# Tuning a minibinder against a putative transcriptional regulator

The target is a putative transcriptional regulator from Gammaproteobacteria, possibly a single domain of it.

Target sequence: MSWDALRHCHSVYIFGVGSSGITALDMKHKLMRIGLRGDAVSNNHFMYMQATLLKAGDVAMGVSHSGTSPETVHSLRLARQAGATTVAITHNLGSPLCEEGRFFA

Starting minibinder, 66 residues: SPVSQITFTVKKKKDFEKVMDIVLPLIKEYFEGKPMTAKDVKKIIEKLMKEMGIDPDDVEVKIEEN

The two are predicted to dock like this:
């Protein structure tokens, strides 16, 4: 499948809540500049609904500055189950005494 | 493509924007139809991190296949 066919048939969705929602919107605008289809979603209900509608060839990206955004983690899990490739970007505390980023199941 | 999930864990909040700048060209490579095994993805990420001057000790990358 050619580049033109892939970018017209498949989409990138970016999930993020709170301040990560602003980051998701910024990424959406950057993707639009290179001609990729998609949207940024920051509402829990719409994130879950959108995630389940994805398919193989789609990309779901999740952004969490806190490292503990259960809505975003759940959305990526749903997207992966639907066949999409997922990309997660998160923060870890980095301290030896801190628990590594905990994602709620 | 056998890669199903890529996770970037940044250690410093200031590096978050640098990782976002990696993800854009990585997604472009994905949609250009190139092979996307874990090895291929790792090589692409390492190349992009070098080009952008990102210390590999500041970002942990996890790549999972189906």
């Amino acid at each position: 499948m050619s580049w033109d066919a892939l970018r017209h048939c498949h989409s990138v969705y970016i999930f993020g809540v709170g301040s990560s929602g602003i980051t998701a919107l910024d990424m959406k605008h950057k993707l639009m500049r290179i001609g990729l289809r998609g949207d940024a979603v920051s509402n829990n209900h719409f994130m879950y609904m959108q995630a389940t509608l994805l398919k193989a060839g789609d990309v779901a990206m999740g952004v969490s500055h806190s490292g503990t955004s259960p809505e975003t983690v759940h959305s990526l899990r749903l997207a992966r189950q639907a066949g999409a490739t997922t990309v997660a970007i998160t923060h870890n505390l980095g301290s030896p005494l801190c628990e590594e980023g905990r994602f709620f199941a | 493509s056998p890669v199903s999930q890529i996770t970037f864990t940044v250690k410093k909040k200031k590096d978050f924007e640098k990782v976002m700048d990696i993800v854009l060209p990585l997604i472009k490579e994905y949609f250009e139809g190139k092979p996307m095994t874990a090895k291929d993805v790792k090589k692409i990420i390492e190349k992009l991190m070098k080009e952008m001057g990102i210390d590999p000790d500041d970002v942990e990358v996890k790549i999972e296949e189906n």

The site includes a target strand running from Thr85 to His91 and a neighboring helix bearing Met27 and Lys30. The binder pairs its first strand with that strand and lays its first helix alongside.

All structures and binding effects here are computed, not measured in a laboratory. Each variant is built on and compared with the baseline, the best design so far, and its mutations are dropped unless it ranks higher.

## I6V

The I6V variant is a better predicted binder than the baseline: agree or disagree? Disagree; it's about equal. Valine in the binder's first strand loses isoleucine's packing on target Val87 but keeps the backbone hydrogen bonds to Thr86 and Ala88, which may matter more.

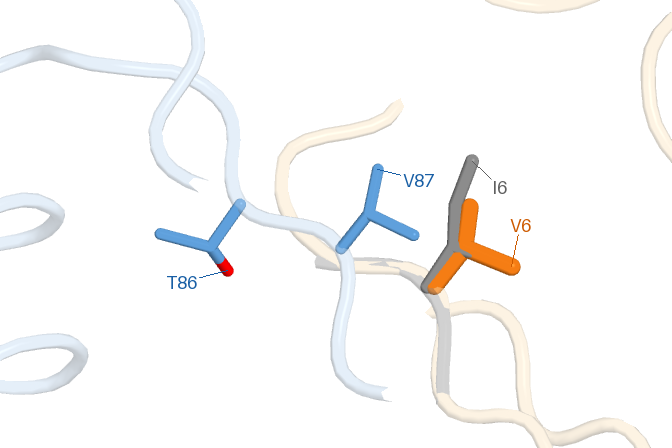
I6V near target Thr86 and Val87, with the old side chain gray, the new one orange and target residues blue. Throughout, dashed lines are the polar contacts of just the one model drawn; the text counts only contacts that most of the models share.

## D21Y

If your budget covers only improvements in predicted binding, does D21Y qualify? It doesn't; the prediction is flat. Asp21 in the binder's helix forms a salt bridge with target Lys30. Tyrosine packs against that lysine instead, apparently an even trade.

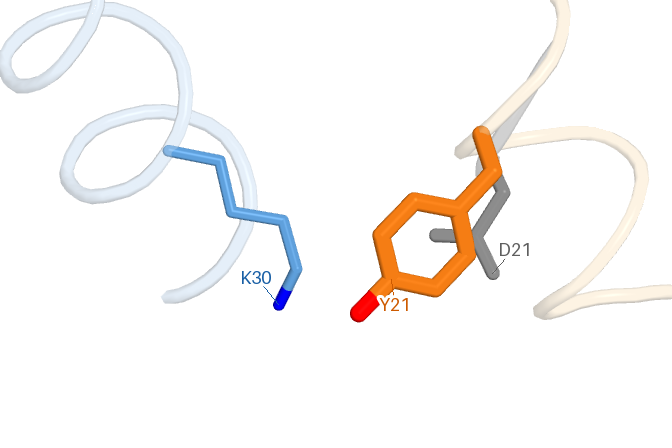
D21Y beside target Lys30.

## F16T/L24E

Would F16T/L24E help or hurt the modelled interaction? Neither, really. On the binder's helix, Phe16 covers target Val63, Ser64, His65, Ile89 and Thr90, whereas threonine packs against and hydrogen-bonds to His91. Glu24 keeps leucine's contact with target Lys30 but leaves Met27 and Leu31. New polar interactions may offset the lost hydrophobic packing.

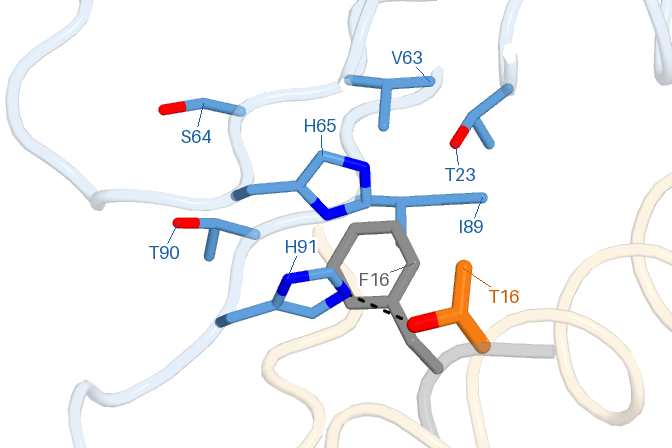
F16T among target Val63, His65, Ile89 and His91.

## T9V/F16W

Is T9V/F16W predicted to bind more strongly or more weakly than the baseline? Neither; it's about on par. In the binder's strand, Val9 trades target Thr90 and Asn92 for Leu93. The larger Trp16 keeps target His65, Ile89 and Thr90, reaching His91 while leaving Val63 and Ser64. Packing seems to shift without improving.

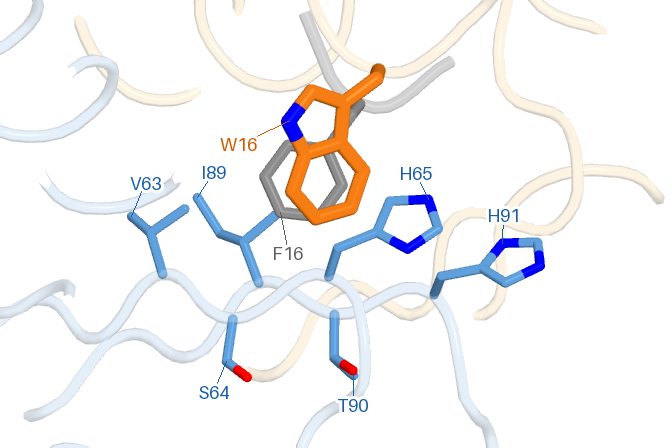
F16W with target His65, Ile89, Thr90 and His91.

## K13E

Does K13E make the modelled binder stickier? No, about equally sticky. Lys13 in the binder's helix rests on target His91, while glutamate only grazes His65 and His91. Tolerance of a charge reversal suggests this position contributes little.

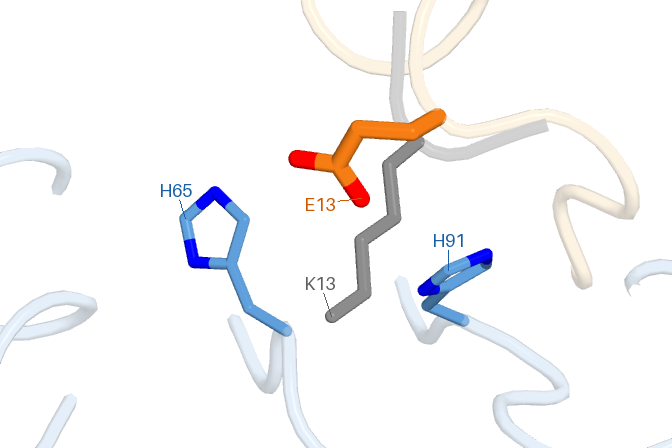
K13E near target His65 and His91.

## Q5R

Would you agree that Q5R improves predicted binding? You shouldn't; it's about equal. The binder's strand residue Gln5 hydrogen-bonds to target Arg80 and Thr86. Arginine loses those bonds and brings like charges together, though it still packs on Arg80. The binder's helix also leaves target Trp3. The contacts don't explain why this costs so little.

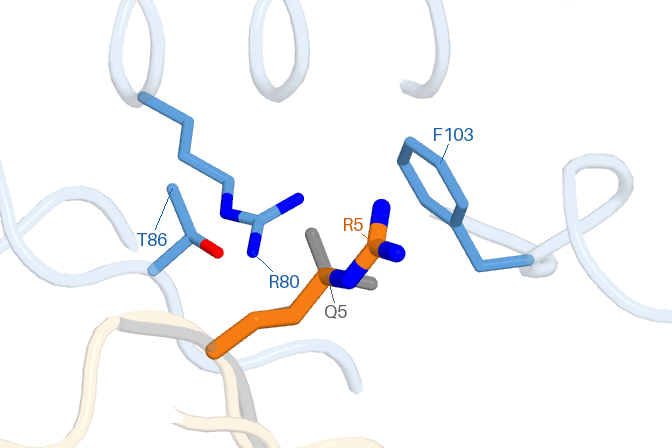
Q5R with target Arg80, Thr86 and Phe103.

## V19S/F31Y

Does V19S/F31Y earn a place in a budget reserved for predicted gains? It doesn't; computed binding drops sharply. In the binder's helix, Ser19 gives up most of valine's contact with target Ile89. Tyr31 keeps phenylalanine's packing on target His10, Val12, Leu36 and Val59, loses Trp3 and Leu6, and hydrogen-bonds to the backbone of Ser11 and Gly57. Putting hydroxyls against hydrophobic surfaces may be costly, but neither mutation is tested alone.

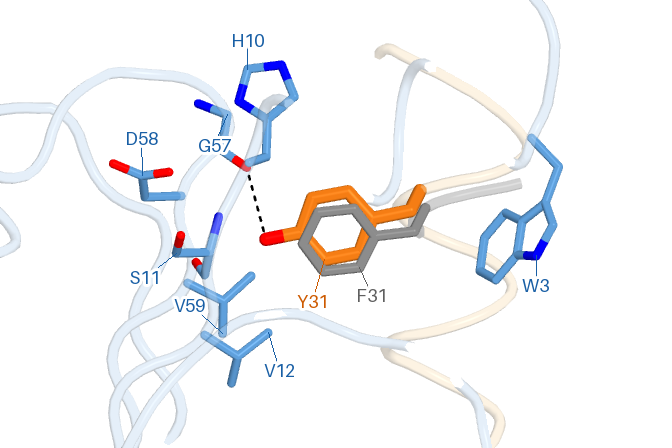
F31Y among target Trp3, His10, Ser11, Val12, Gly57 and Val59.

## E65L

Is E65L expected to help or hurt? Neither, really. Glu65, in the binder's second strand, only brushes target Arg80. Leu65 hydrogen-bonds to it through the backbone, while binder Gln5 loses its own bond to Arg80, so the changes may cancel.

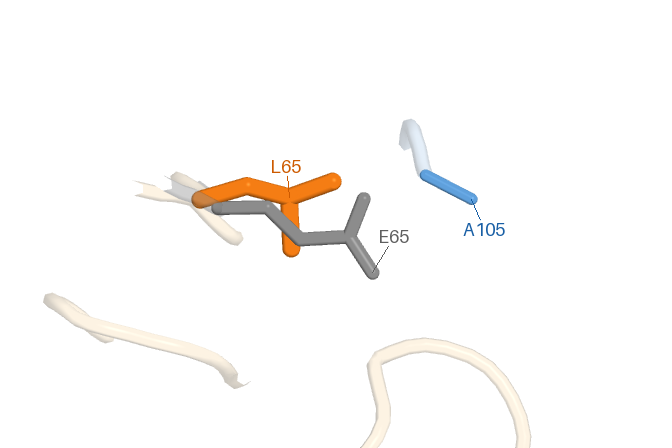
E65L near target Ala105.

## S4L/Q5H

Is S4L/Q5H a stronger or weaker predicted binder? Stronger, and it becomes the baseline. In the binder's strand, Leu4 loses serine's hydrogen bond to target Arg80, keeps the backbone pairing with Thr86 and adds a backbone hydrogen bond to Thr85. His5 retains glutamine's packing on Arg80 and bond to Thr86, but not its bond to Arg80. The binder's helix again leaves target Trp3. The strand may sit better, though neither mutation can be credited separately.

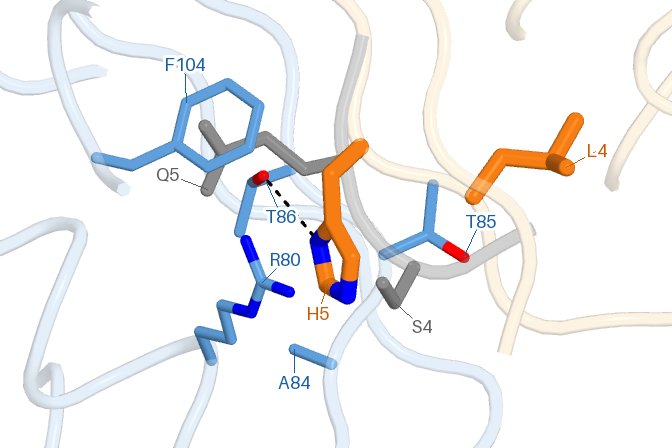
S4L/Q5H with target Arg80, Thr85 and Thr86.

## Y30N/F31W

Does Y30N/F31W make the binder stickier in the model? No, about the same. On the binder's helix, Asn30 largely gives up tyrosine's packing on target Gly57 and Val59. Trp31 keeps target His10, Ser11, Val12 and Leu36, and exchanges Val59 for His8 and Arg37. The larger ring may compensate for its smaller neighbor.

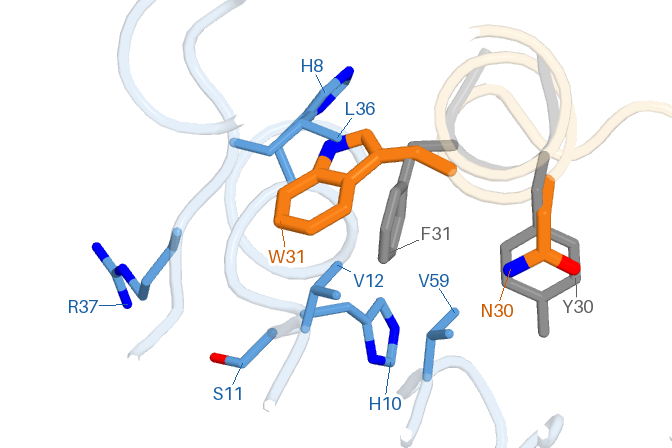
Y30N/F31W among target His8, His10, Val12, Leu36, Arg37 and Val59.

## K62Q

K62Q raises predicted affinity: agree or disagree? Disagree; it's about equal. Neither lysine nor glutamine at this position in the binder's second strand makes lasting contact with the target, which probably explains the indifference.

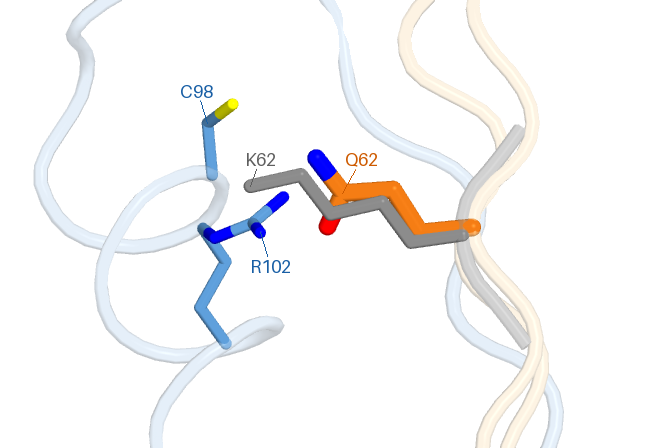
K62Q with target Cys98 and Arg102.

## P2H/V3S

With funds only for better predicted binders, would you keep P2H/V3S? No; the prediction stays level. In the binder's opening loop, His2 loses proline's faint touch on target Thr85, and Ser3 skims Gly83, Ala84 and Thr85 just as valine does. This end seems peripheral.

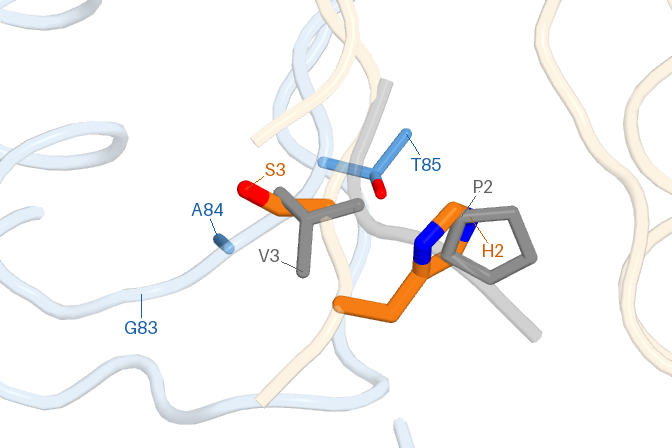
P2H/V3S near target Gly83, Ala84 and Thr85.

## F16H/E17Q

Would F16H/E17Q help or hurt predicted binding? Neither. In the binder's helix, His16 replaces phenylalanine's broad packing with a hydrogen bond and packing to target His65. Neutral Gln17 loses the salt bridge that Glu17 makes with target Lys30 in this baseline. New contacts, from binder Val10 to target His91 and binder Tyr30 to target Thr85, may make up the difference.

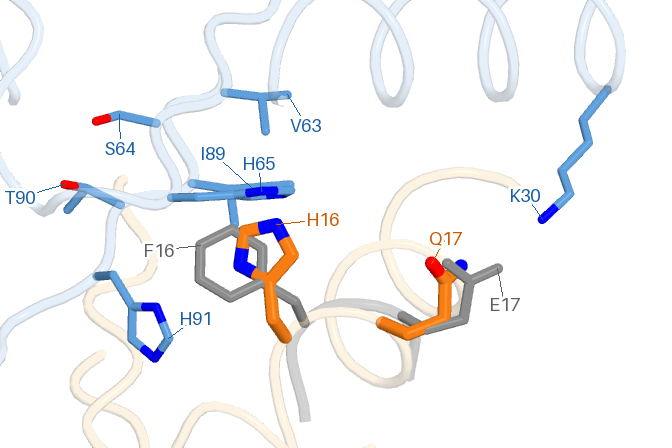
F16H/E17Q with target Lys30, His65, Ile89 and His91.

## E32D/E64W

Does E32D/E64W come out stronger or weaker in the prediction? Neither; it's on par. Glu32 in the binder's helix has no stable target contact, and aspartate merely grazes target Arg7. In the second strand, Trp64 gives up glutamate's salt bridge with target Arg80 to pack on Gly101, Arg102 and Ala105, plausibly a balanced exchange.

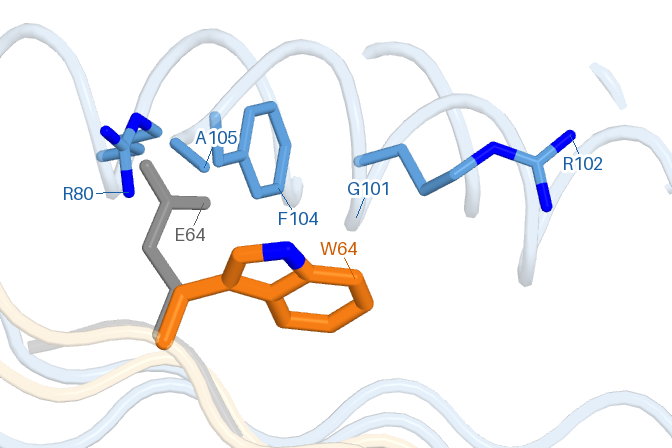
E64W with target Arg80, Gly101, Arg102 and Ala105.

## L24A

Is the binder predicted to be stickier with L24A? Yes, and this variant becomes the baseline, keeping S4L/Q5H. Leu24 in the binder's helix packs on target Met27, Lys30, Leu31 and Ile34, which alanine hardly reaches. However, binder Met20 shifts from target Met61 and Val63 to Asp26 and Lys30, and binder Lys28 gains a hydrogen bond to the backbone of target Ile34. Binder Phe16 also leaves target Val63. Removing bulk may let the helix settle differently, a benefit not seen with the longer, charged glutamate in F16T/L24E.

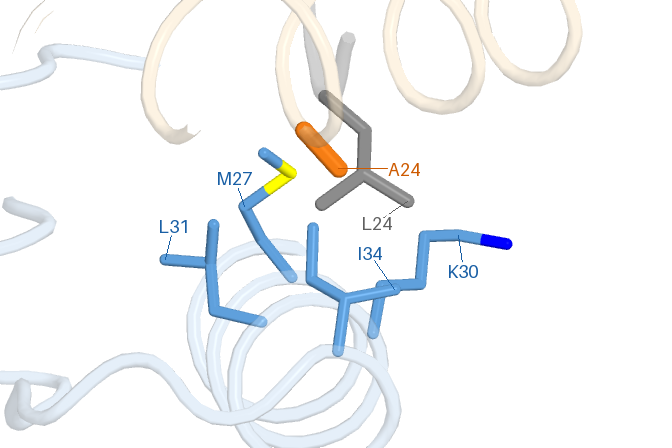
L24A facing target Met27, Lys30, Leu31 and Ile34.

## I6R

Do you agree that I6R is a better predicted binder than the baseline? You shouldn't; it ranks far worse. Binder Ile6 pairs through its backbone with target Thr86 and Ala88, but with arginine no reliable bound structure emerges, leaving no contacts to compare. Since valine is tolerated, a long, charged side chain probably fits poorly in the paired strand.

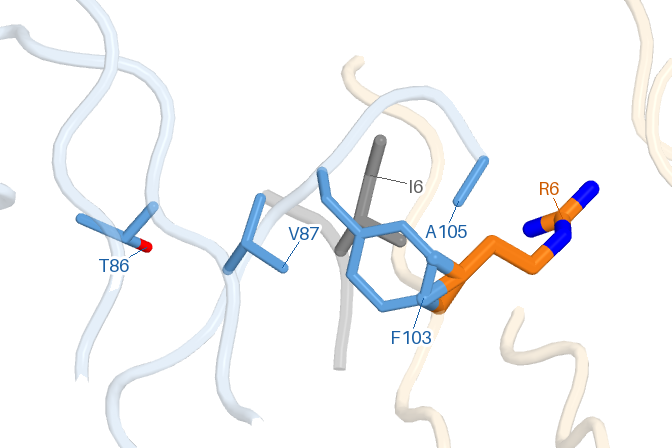
I6R with target Thr86, Val87, Phe103 and Ala105.

## N66W

On a budget limited to predicted improvements, does N66W qualify? It doesn't; modelled binding goes down. The binder's terminal Asn66 has only a glancing contact with target Arg80, whereas tryptophan packs against it. That added contact doesn't explain the decline.

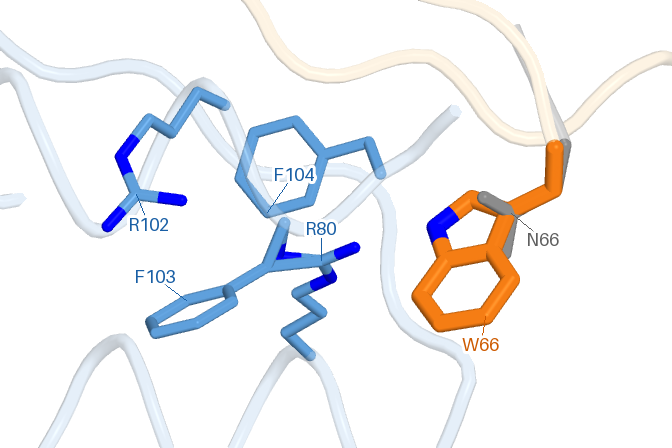
N66W near target Arg80, Arg102, Phe103 and Phe104.

## What this target wants from a binder

The best design carries S4L/Q5H/L24A. It ranks far above the start in predicted binding and has a confidently modelled interface.

Final sequence: SPVLHITFTVKKKKDFEKVMDIVAPLIKEYFEGKPMTAKDVKKIIEKLMKEMGIDPDDVEVKIEEN

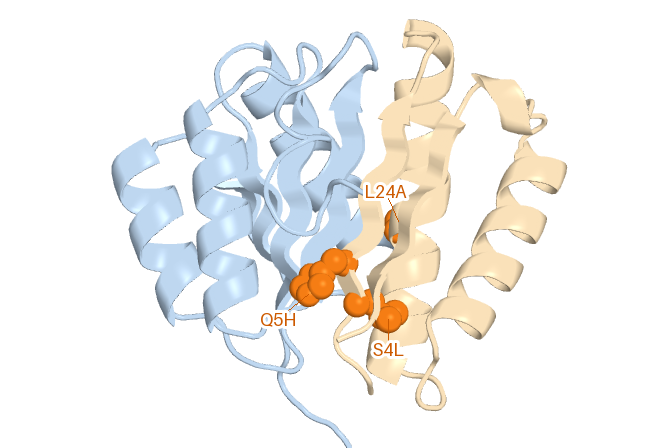
The final complex, with the target pale blue, the binder pale orange and side chains that differ from the start as orange spheres.

The predictions favor a binder strand, positions 4 to 10, whose backbone pairs with target Thr86, Ala88, Thr90 and Asn92. Leu4 and His5 are favored as a pair, position 6 suits isoleucine or valine, and Phe8 packs on target Val87 and Ile89.

On the binder's helix, they favor a small alanine at 24 within a hydrophobic face: Val19, Met20, Val23, Ile27 and Phe31 cover target Ile89, Met27, Met61, Val59 and Val12. Position 16 accepts varied side chains, at least alongside other mutations. Binder Glu17, Asp21 and Glu64 form salt bridges with target Lys30 and Arg80, though each appears replaceable.

The predictions disfavor arginine at binder position 6, the V19S/F31Y combination and, less severely, tryptophan at 66. On this target, added contact alone is a poor guide to predicted binding.